# Antibody variants against cysteine-rich DPF motif domain-containing protein 1

A strand phenylalanine, contacted by both CDR-H1 and CDR-H3, distinguished the site where this antibody Fv met cysteine-rich DPF motif domain-containing protein 1. All structures and binding outcomes here were computed, not measured.

Target sequence: MEDRKNTEKTTFKCSLCDFTSRYDYYGRNPPFSKSIVLLEDAYLIQDPFSPTQSHLTIGSNCTLCSADVCVGQNCSIFYTKRFCIPCVKKNITEFPDEIKTELNKR

Starting antibody: VH: QVQLQESGPGLVKPSQTLSLTCSFSGFPPTEKMYNMGWIRQPSGKGLEWLAHINSRDRKDYNPSLKSRLTISKDTSKNQVSLKITSVTAADTAVYFCAHGRILEGGFGYWGQGTLVTVSS VL: DIQMTQSTSSLSASVGDRVTITCRASQSIVGGLNWYQQKPGKAVKLLIYYASKLYSGVPSRFSGSGSGTDYTLTISSLQQEDFATYFCQQDHSKAWTFGQGTKLEIK

Co-folded model of the target and the binder:
Amino acid sequence: MEDRKNTEKTTFKCSLCDFTSRYDYYGRNPPFSKSIVLLEDAYLIQDPFSPTQSHLTIGSNCTLCSADVCVGQNCSIFYTKRFCIPCVKKNITEFPDEIKTELNKR
Amino acid sequence: QVQLQESGPGLVKPSQTLSLTCSFSGFPPTEKMYNMGWIRQPSGKGLEWLAHINSRDRKDYNPSLKSRLTISKDTSKNQVSLKITSVTAADTAVYFCAHGRILEGGFGYWGQGTLVTVSS
Amino acid sequence: DIQMTQSTSSLSASVGDRVTITCRASQSIVGGLNWYQQKPGKAVKLLIYYASKLYSGVPSRFSGSGSGTDYTLTISSLQQEDFATYFCQQDHSKAWTFGQGTKLEIK
């Protein structure tokens, strides 16, 4: 009777696009590797094409608004921490010029 | 010129609610990526983080005190407030308001602090 | 919660000395470590953020280093105005925590 709650607890959905995925871990200190400590809490999934302990970040929380956002170029950008694109655009003057250039390419 | 000024009751009786207000000014109007926080220090002791609120109203609380804490912000008045319910003598401390930029770390600006004494 | 430990509560030194203050986290904080200076009757000052970045207006004799769980604040040549209490603080987790402080006193 807990299957639906457990499935929902392990499902990531981007707040900005249709991306949805199960995830293997959320946090910054993954138990499957003591040598990996992430800079921020992130959603991880095991790389299906890696034969070893590779994991991929699929999303994180926007540092400013807390929204779940995937790593897709139209949804978020990483600068010291992950920010959703709407928050970056609203606060663009506080970011360095490199971020402004990166946004123009997207 | 950045200024942070705490305002509090000075003396509060046990079991009452402690209310604190911080007025902040002198930050550029374009600065929108910040945290405002509250830290306290009992006499002769270390610093204890209580709560912070970011420019988008995300709130984080010290887990050991969370059931008693409420942080809020009024951007139109440039004020941040903290309430602590059901106070005891253990809540006697100097209370600091602080400001930190999200793209940096920590709290870059602190008020001078306001002493709150909880006494019968 | 991540506990921050400053194993030395008090340290005596003379002007001109090189001083190192240590801070240990109960688990890795990946450089999410800040250093503060506190003097009686004065506003607390941020010295170092993100383990090693010097905050604006802080003299260059202050430096920070470390990674993982072990961090240090170094004052390369102690000045009269540096006698104070120094706190480390982690902001890696959502529950921010301070070390107990290290008081730097005149020898």

Numbering is sequential along each chain. Antibody residues are marked heavy or light, and unmarked residues belong to the target.

## Round 1: asparagine in place of heavy Met33

Heavy Met33 in CDR-H1 lay against Phe83, Asn91, Glu94 and Phe95, its backbone hydrogen-bonded to Glu94. In predicted binding, asparagine was a large step backward from the start. The variant could not be placed reliably, but a short polar amide probably suited this partly aromatic patch poorly.

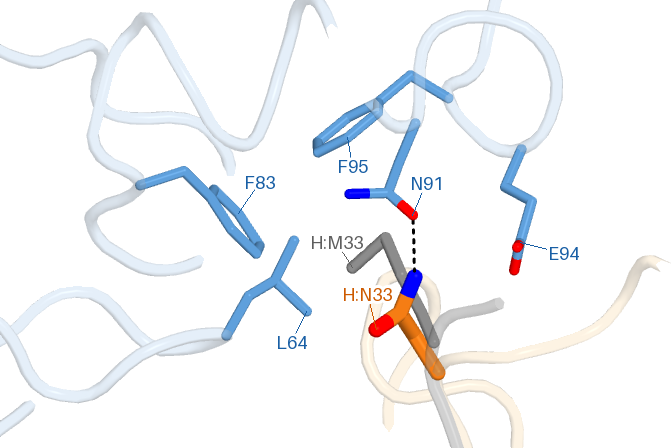
Asparagine (orange) in place of heavy Met33 (gray), with target Phe83, Asn91, Glu94 and Phe95 (blue). Only one of the repeated predictions is pictured each time, with dashes for its possible hydrogen bonds; the description keeps to bonds found in a majority of the models.

## Round 2: histidine in place of heavy Leu103, tryptophan in place of light Tyr50

Heavy Leu103 in CDR-H3 nestled against Tyr79, Phe83 and Phe95, while light Tyr50 in CDR-L2 grazed Leu39. The variant was predicted to underperform the running best badly, and its pose was uncertain. Histidine may have been too polar for the aromatic cluster, though neither mutation was tested alone.

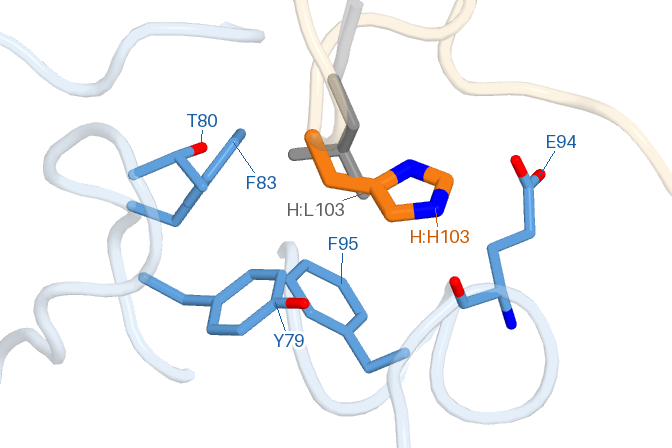
Histidine in place of heavy Leu103, with target Tyr79, Phe83 and Phe95.

## Round 3: tyrosine in place of light Ser93

Light Ser93 in CDR-L3 only brushed Arg28. In a word, the prediction for tyrosine was better, and it joined the running best. The ring rested on Arg28 and the residue hydrogen-bonded to Asn29, although light Ser28 left Val37. Greater reach toward this target loop probably explained the gain.

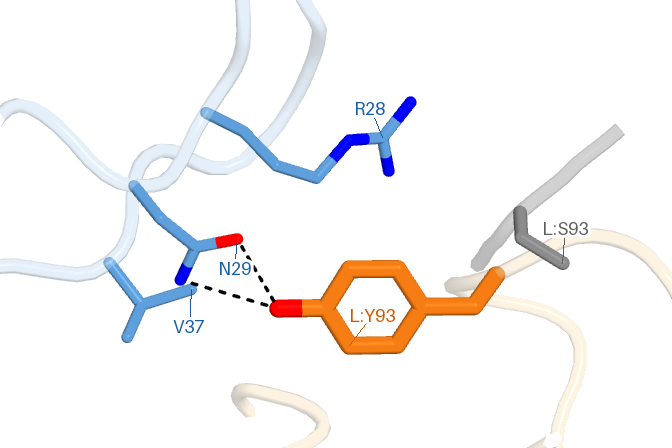
Tyrosine in place of light Ser93, with target Arg28, Asn29 and Val37.

## Round 4: leucine in place of light Val30

Light Val30 in CDR-L1 sat against Val37 and Leu39. For modelled binding, leucine was a step backward from the running best. It held no steady contact, and light His92 lost its packing against Arg28. The longer side chain apparently fitted poorly despite being hydrophobic.

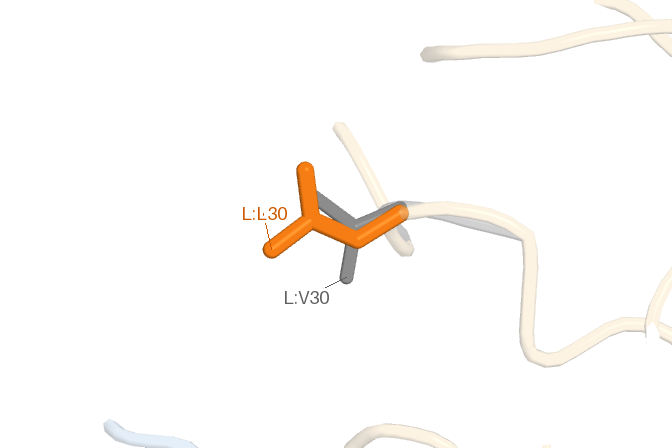
Leucine in place of light Val30, with the earlier antibody overlaid on the new pose.

## Round 5: tryptophan in place of heavy Asn54, isoleucine in place of light Val30

Heavy Asn54 in CDR-H2 hydrogen-bonded to the Leu64 backbone, and light Val30 touched Val37 and Leu39. The pair fell far below the running best in predicted binding. No dependable pose emerged, and either enlarged side chain could have crowded the interface.

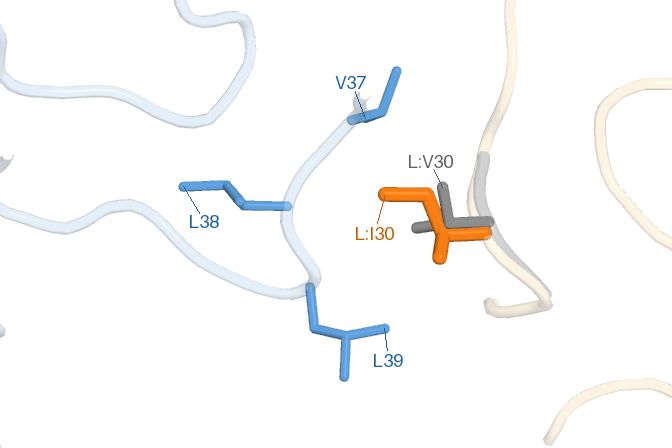
Isoleucine in place of light Val30, overlaid on the earlier pose, with target Val37, Leu38 and Leu39.

## Round 6: isoleucine in place of heavy Met33, asparagine in place of light His92

Heavy Met33 occupied the patch around Phe83 and Phe95. Light His92 in CDR-L3 touched Arg28 and Leu39, hydrogen-bonding to Arg28 through both backbone and side chain. The computed verdict was worse.

Isoleucine preserved methionine's contacts, whereas asparagine kept only the backbone bond. Elsewhere, heavy Ile102 left Phe83, while CDR-H1 and CDR-H2 gained contacts. Losing the histidine ring was a plausible cause, but this round could not separate the mutations.

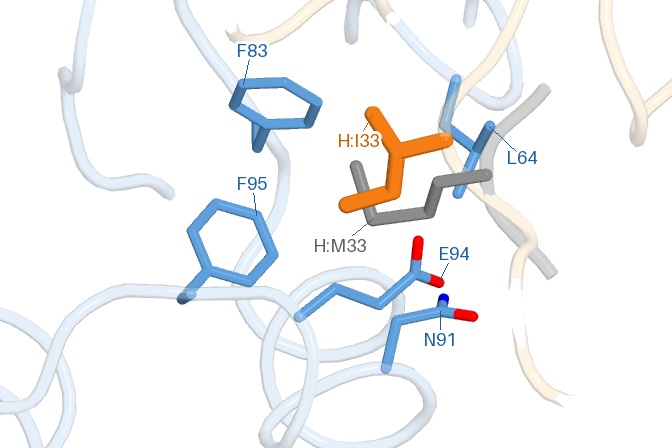
Isoleucine in place of heavy Met33, with target Phe83, Asn91, Glu94 and Phe95.

## Round 7: tryptophan in place of heavy Ile102

Heavy Ile102 in CDR-H3 leaned on Phe83 and made a backbone hydrogen bond to Lys81. In predicted binding, tryptophan was a major setback from the running best. The model found no trustworthy pose, perhaps because the indole was too bulky for the space beside Phe83.

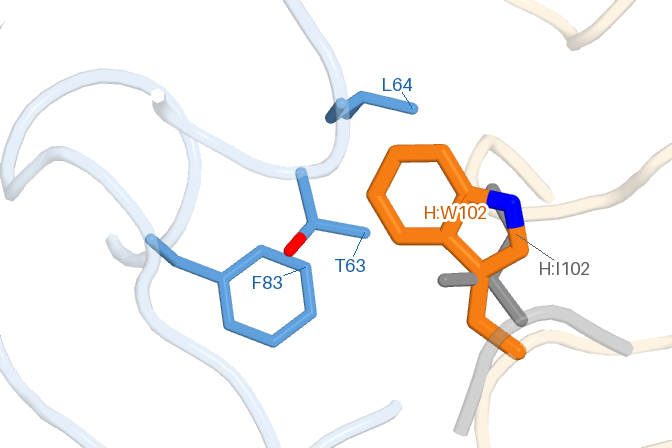
Tryptophan in place of heavy Ile102, overlaid on the earlier pose, with target Thr63, Leu64 and Phe83.

## Round 8: valine in place of heavy Arg58

Heavy Arg58 in CDR-H2 skimmed Cys62, Thr63, Leu64 and Ser66. With valine, the antibody was predicted to outperform the running best, and the mutation was carried forward.

Valine settled against Cys65, while Glu94 gained a salt bridge from heavy Arg101 and packing from heavy Leu103. A compact nonpolar group probably sat better here than a long charged one, which may also have helped seat CDR-H3.

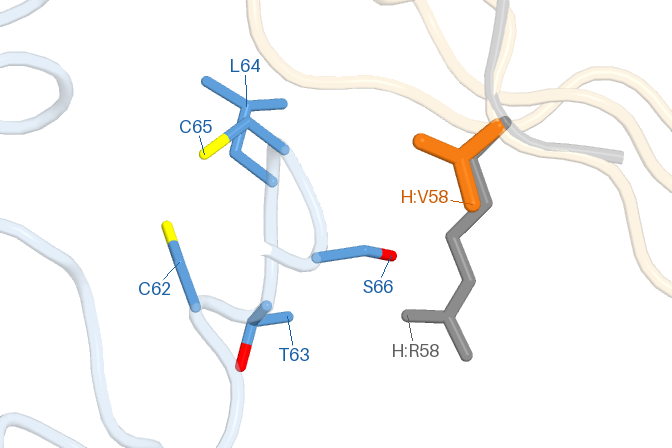
Valine in place of heavy Arg58, with target Cys62 through Ser66.

## Round 9: leucine in place of heavy Arg56

Heavy Arg56 in CDR-H2 lay along Leu64. In a word, leucine's predicted effect was neutral, and arginine stayed. Leucine touched Leu64 and Cys65, while light Val30 lost Leu39. Nonpolar contact, which arginine's stem also supplies, seemed to matter more than charge.

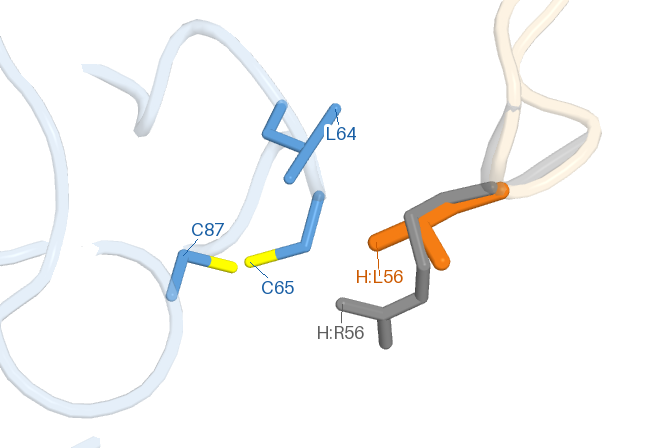
Leucine in place of heavy Arg56, with target Leu64, Cys65 and Cys87.

## Round 10: glutamate in place of heavy Lys32

Heavy Lys32 in CDR-H1 hydrogen-bonded to Glu94 through its backbone. For computed binding, glutamate was neither a gain nor a loss, and it was not kept.

It retained that bond, adding a salt bridge to Lys90 and a hydrogen bond to Asn91. However, heavy Glu31 approached the like-charged Glu94, and heavy Leu103 lost its packing there, possibly cancelling the benefit.

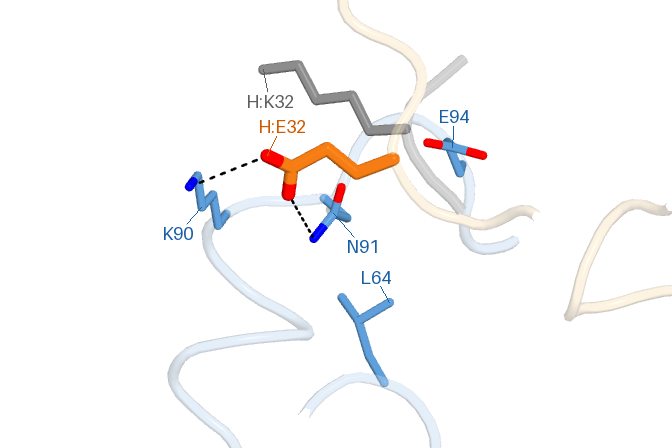
Glutamate in place of heavy Lys32, with target Lys90, Asn91 and Glu94.

## Round 11: isoleucine in place of heavy Met33

Heavy Met33 now touched Leu64 as well as Phe83, Asn91, Glu94 and Phe95. With isoleucine alone, the antibody was predicted to perform like the running best, and methionine stayed.

Isoleucine kept every partner but Leu64, though CDR-H3 shed contacts with Phe83 and Glu94. Either hydrophobic residue appeared adequate. This pointed to light Asn92 as the liability in round 6, albeit on a slightly different background.

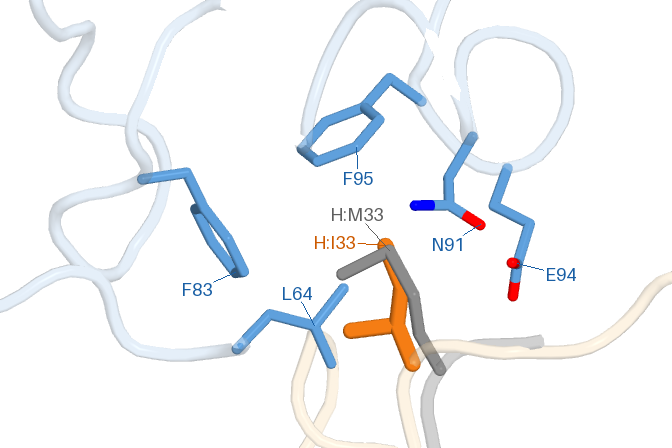
Isoleucine in place of heavy Met33, with target Leu64, Phe83 and Phe95.

## Round 12: tyrosine in place of heavy Val58

Heavy Val58 rested on Cys65. The prediction for tyrosine came out worse. Its ring lay against Ser66 instead, and the light chain lost contacts with Leu38 and Leu39. Like arginine, tyrosine may have been too large to settle beside Cys65.

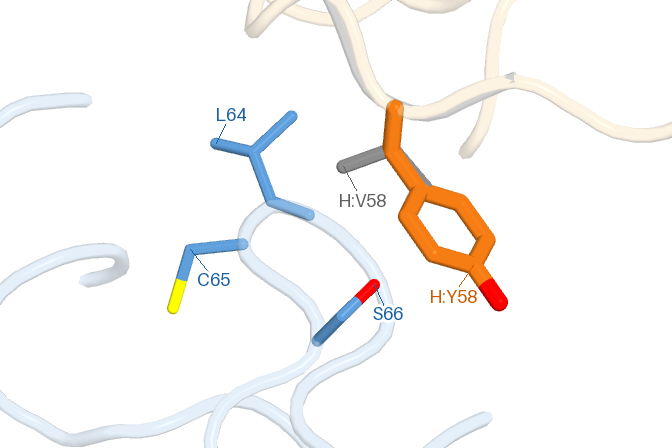
Tyrosine in place of heavy Val58, with target Leu64, Cys65 and Ser66.

## Round 13: lysine in place of heavy Ser55

Heavy Ser55 in CDR-H2 made glancing contact with Leu64. In modelled binding, lysine was a step down from the running best. It found no stable partner, and Glu94 lost heavy Arg101 and heavy Leu103 while heavy Glu31 drew close. The cost seemed to be indirect.

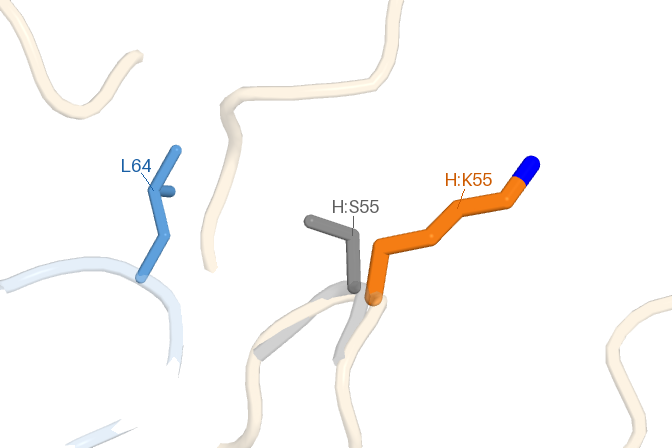
Lysine in place of heavy Ser55, with target Leu64.

## Round 14: tryptophan in place of light His92

Light His92 fitted against Arg28, Val37 and Leu39, with hydrogen bonds to Arg28 and the Leu38 backbone. The tryptophan variant was predicted to underperform the running best. It lost Val37 and the Leu38 bond, while light Val30 left Leu39 and CDR-H3 lost contacts with Glu94. The larger ring probably exceeded the available space.

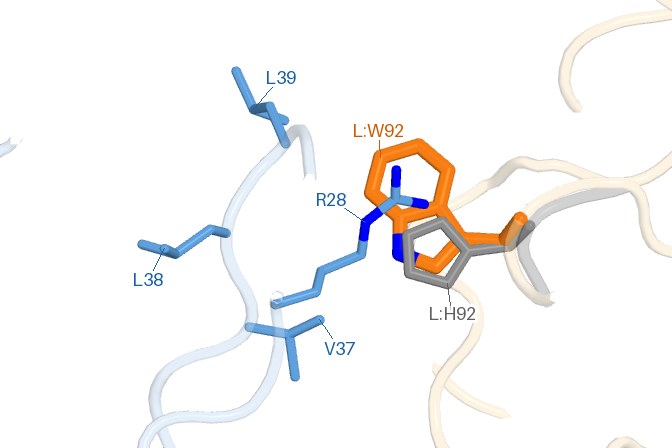
Tryptophan in place of light His92, with target Arg28, Val37, Leu38 and Leu39.

## Round 15: leucine in place of heavy Ile102, phenylalanine in place of heavy Leu103

Both original residues touched Phe83, and heavy Leu103 also met Tyr79, Glu94 and Phe95. In short, the prediction was far worse.

Leucine additionally reached Thr63 and Leu64, and new backbone hydrogen bonds formed to Thr80 and Lys81. Phenylalanine missed Phe95, however, and heavy Arg101 lost its salt bridge. Altered shape at either position may have mattered, but the contacts did not explain so large a drop.

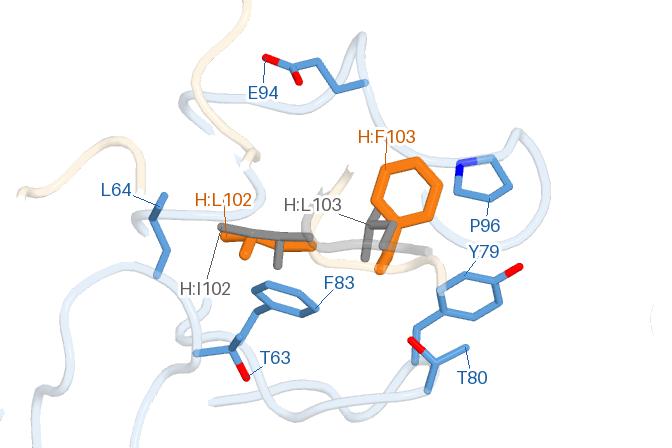
Leucine in place of heavy Ile102 and phenylalanine in place of heavy Leu103, with target Leu64, Tyr79, Phe83 and Glu94.

## Round 16: threonine in place of heavy Lys32, arginine in place of heavy Met36

Heavy Lys32 offered only its backbone bond to Glu94, and heavy Met36, also in CDR-H1, had no lasting target contact. In predicted binding, the pair improved on the running best, and both mutations were kept.

Threonine added a hydrogen bond to Asn91, and heavy Thr30 gained a backbone bond to Thr93, although heavy Arg56 neared the like-charged Lys90. Heavy Arg36 made no steady contact. CDR-H1 may have fitted the target helix better, but neither mutation could be credited alone.

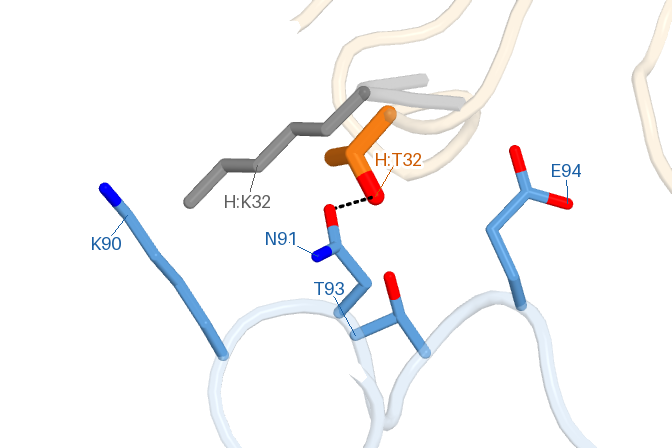
Threonine in place of heavy Lys32, with target Lys90, Asn91, Thr93 and Glu94.

## Round 17: phenylalanine in place of light His92

Light His92 lay against Arg28, Val37 and Leu39, hydrogen-bonding to Arg28 and Leu38. The phenylalanine variant was predicted to match the running best, and histidine stayed.

Phenylalanine preserved the packing and the backbone bond to Arg28 but not the side-chain bonds, and light Val30 lost Leu39. Taken with asparagine and tryptophan, this suggested that a single ring mattered more than polarity.

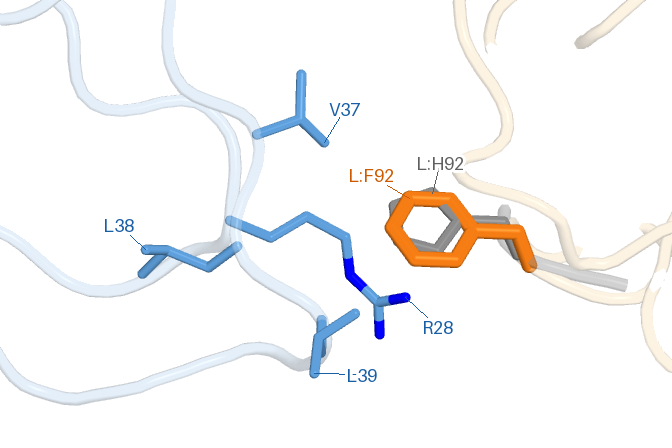
Phenylalanine in place of light His92, with target Arg28, Val37, Leu38 and Leu39.

## Round 18: lysine in place of heavy Thr30

Heavy Thr30 in CDR-H1 touched Thr93 and hydrogen-bonded to it through the backbone. The computed verdict on lysine was neutral, and threonine stayed. The backbone bond survived without the packing, suggesting that the side chain contributed little.

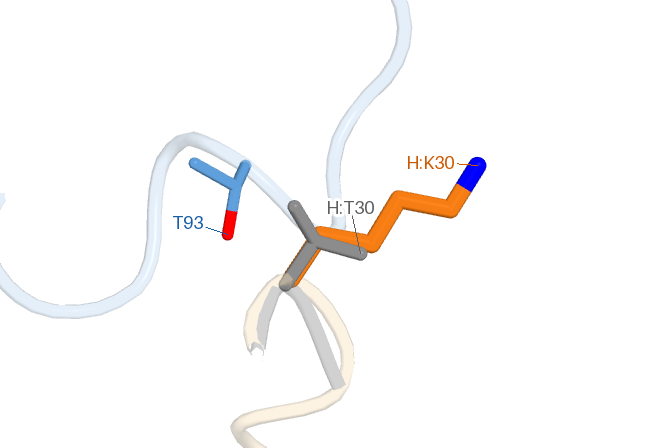
Lysine in place of heavy Thr30, with target Thr93.

## The resulting antibody

The overall best was the round 16 variant, carrying heavy Thr32, heavy Arg36, heavy Val58 and light Tyr93. Its predicted binding was far better than the start's, and its interface was modelled with confidence.

Final antibody: VH: QVQLQESGPGLVKPSQTLSLTCSFSGFPPTETMYNRGWIRQPSGKGLEWLAHINSRDVKDYNPSLKSRLTISKDTSKNQVSLKITSVTAADTAVYFCAHGRILEGGFGYWGQGTLVTVSS VL: DIQMTQSTSSLSASVGDRVTITCRASQSIVGGLNWYQQKPGKAVKLLIYYASKLYSGVPSRFSGSGSGTDYTLTISSLQQEDFATYFCQQDHYKAWTFGQGTKLEIK

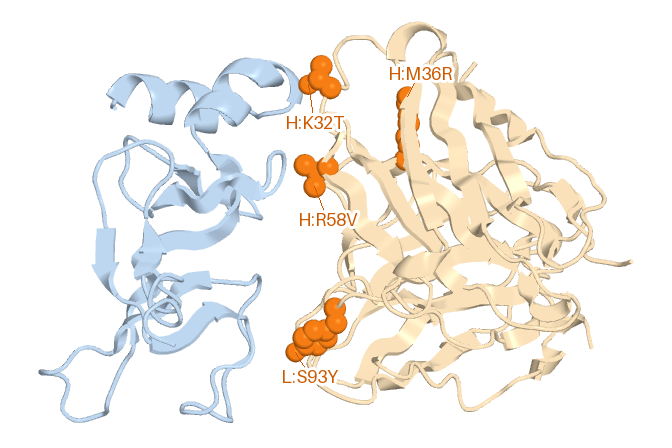
The final complex, with the target pale blue, the antibody pale orange and side chains differing from the start as orange spheres.

## What the predictions favored

The predictions favored aliphatic side chains against the target's Tyr79, Phe83 and Phe95: methionine or isoleucine at heavy 33, isoleucine at heavy 102 and leucine at heavy 103. Along the neighboring helix, the best design paired heavy Arg101 with Glu94 and heavy Thr32 with Asn91, though that threonine was tested only alongside heavy Arg36.

Near Leu64 and Cys65, compact residues were preferred, with serine at heavy 55 and valine at heavy 58. On the loops bearing Arg28 and Leu39, the predictions favored valine at light 30, histidine or phenylalanine at light 92, and tyrosine at light 93. Heavy 30 and heavy 56 each tolerated a change of charge.

The predictions argued against asparagine at heavy 33 and against extra bulk at heavy 55, heavy 58, heavy 102 and light 30, as well as tryptophan at light 92. Fit appeared to matter more than additional contacts.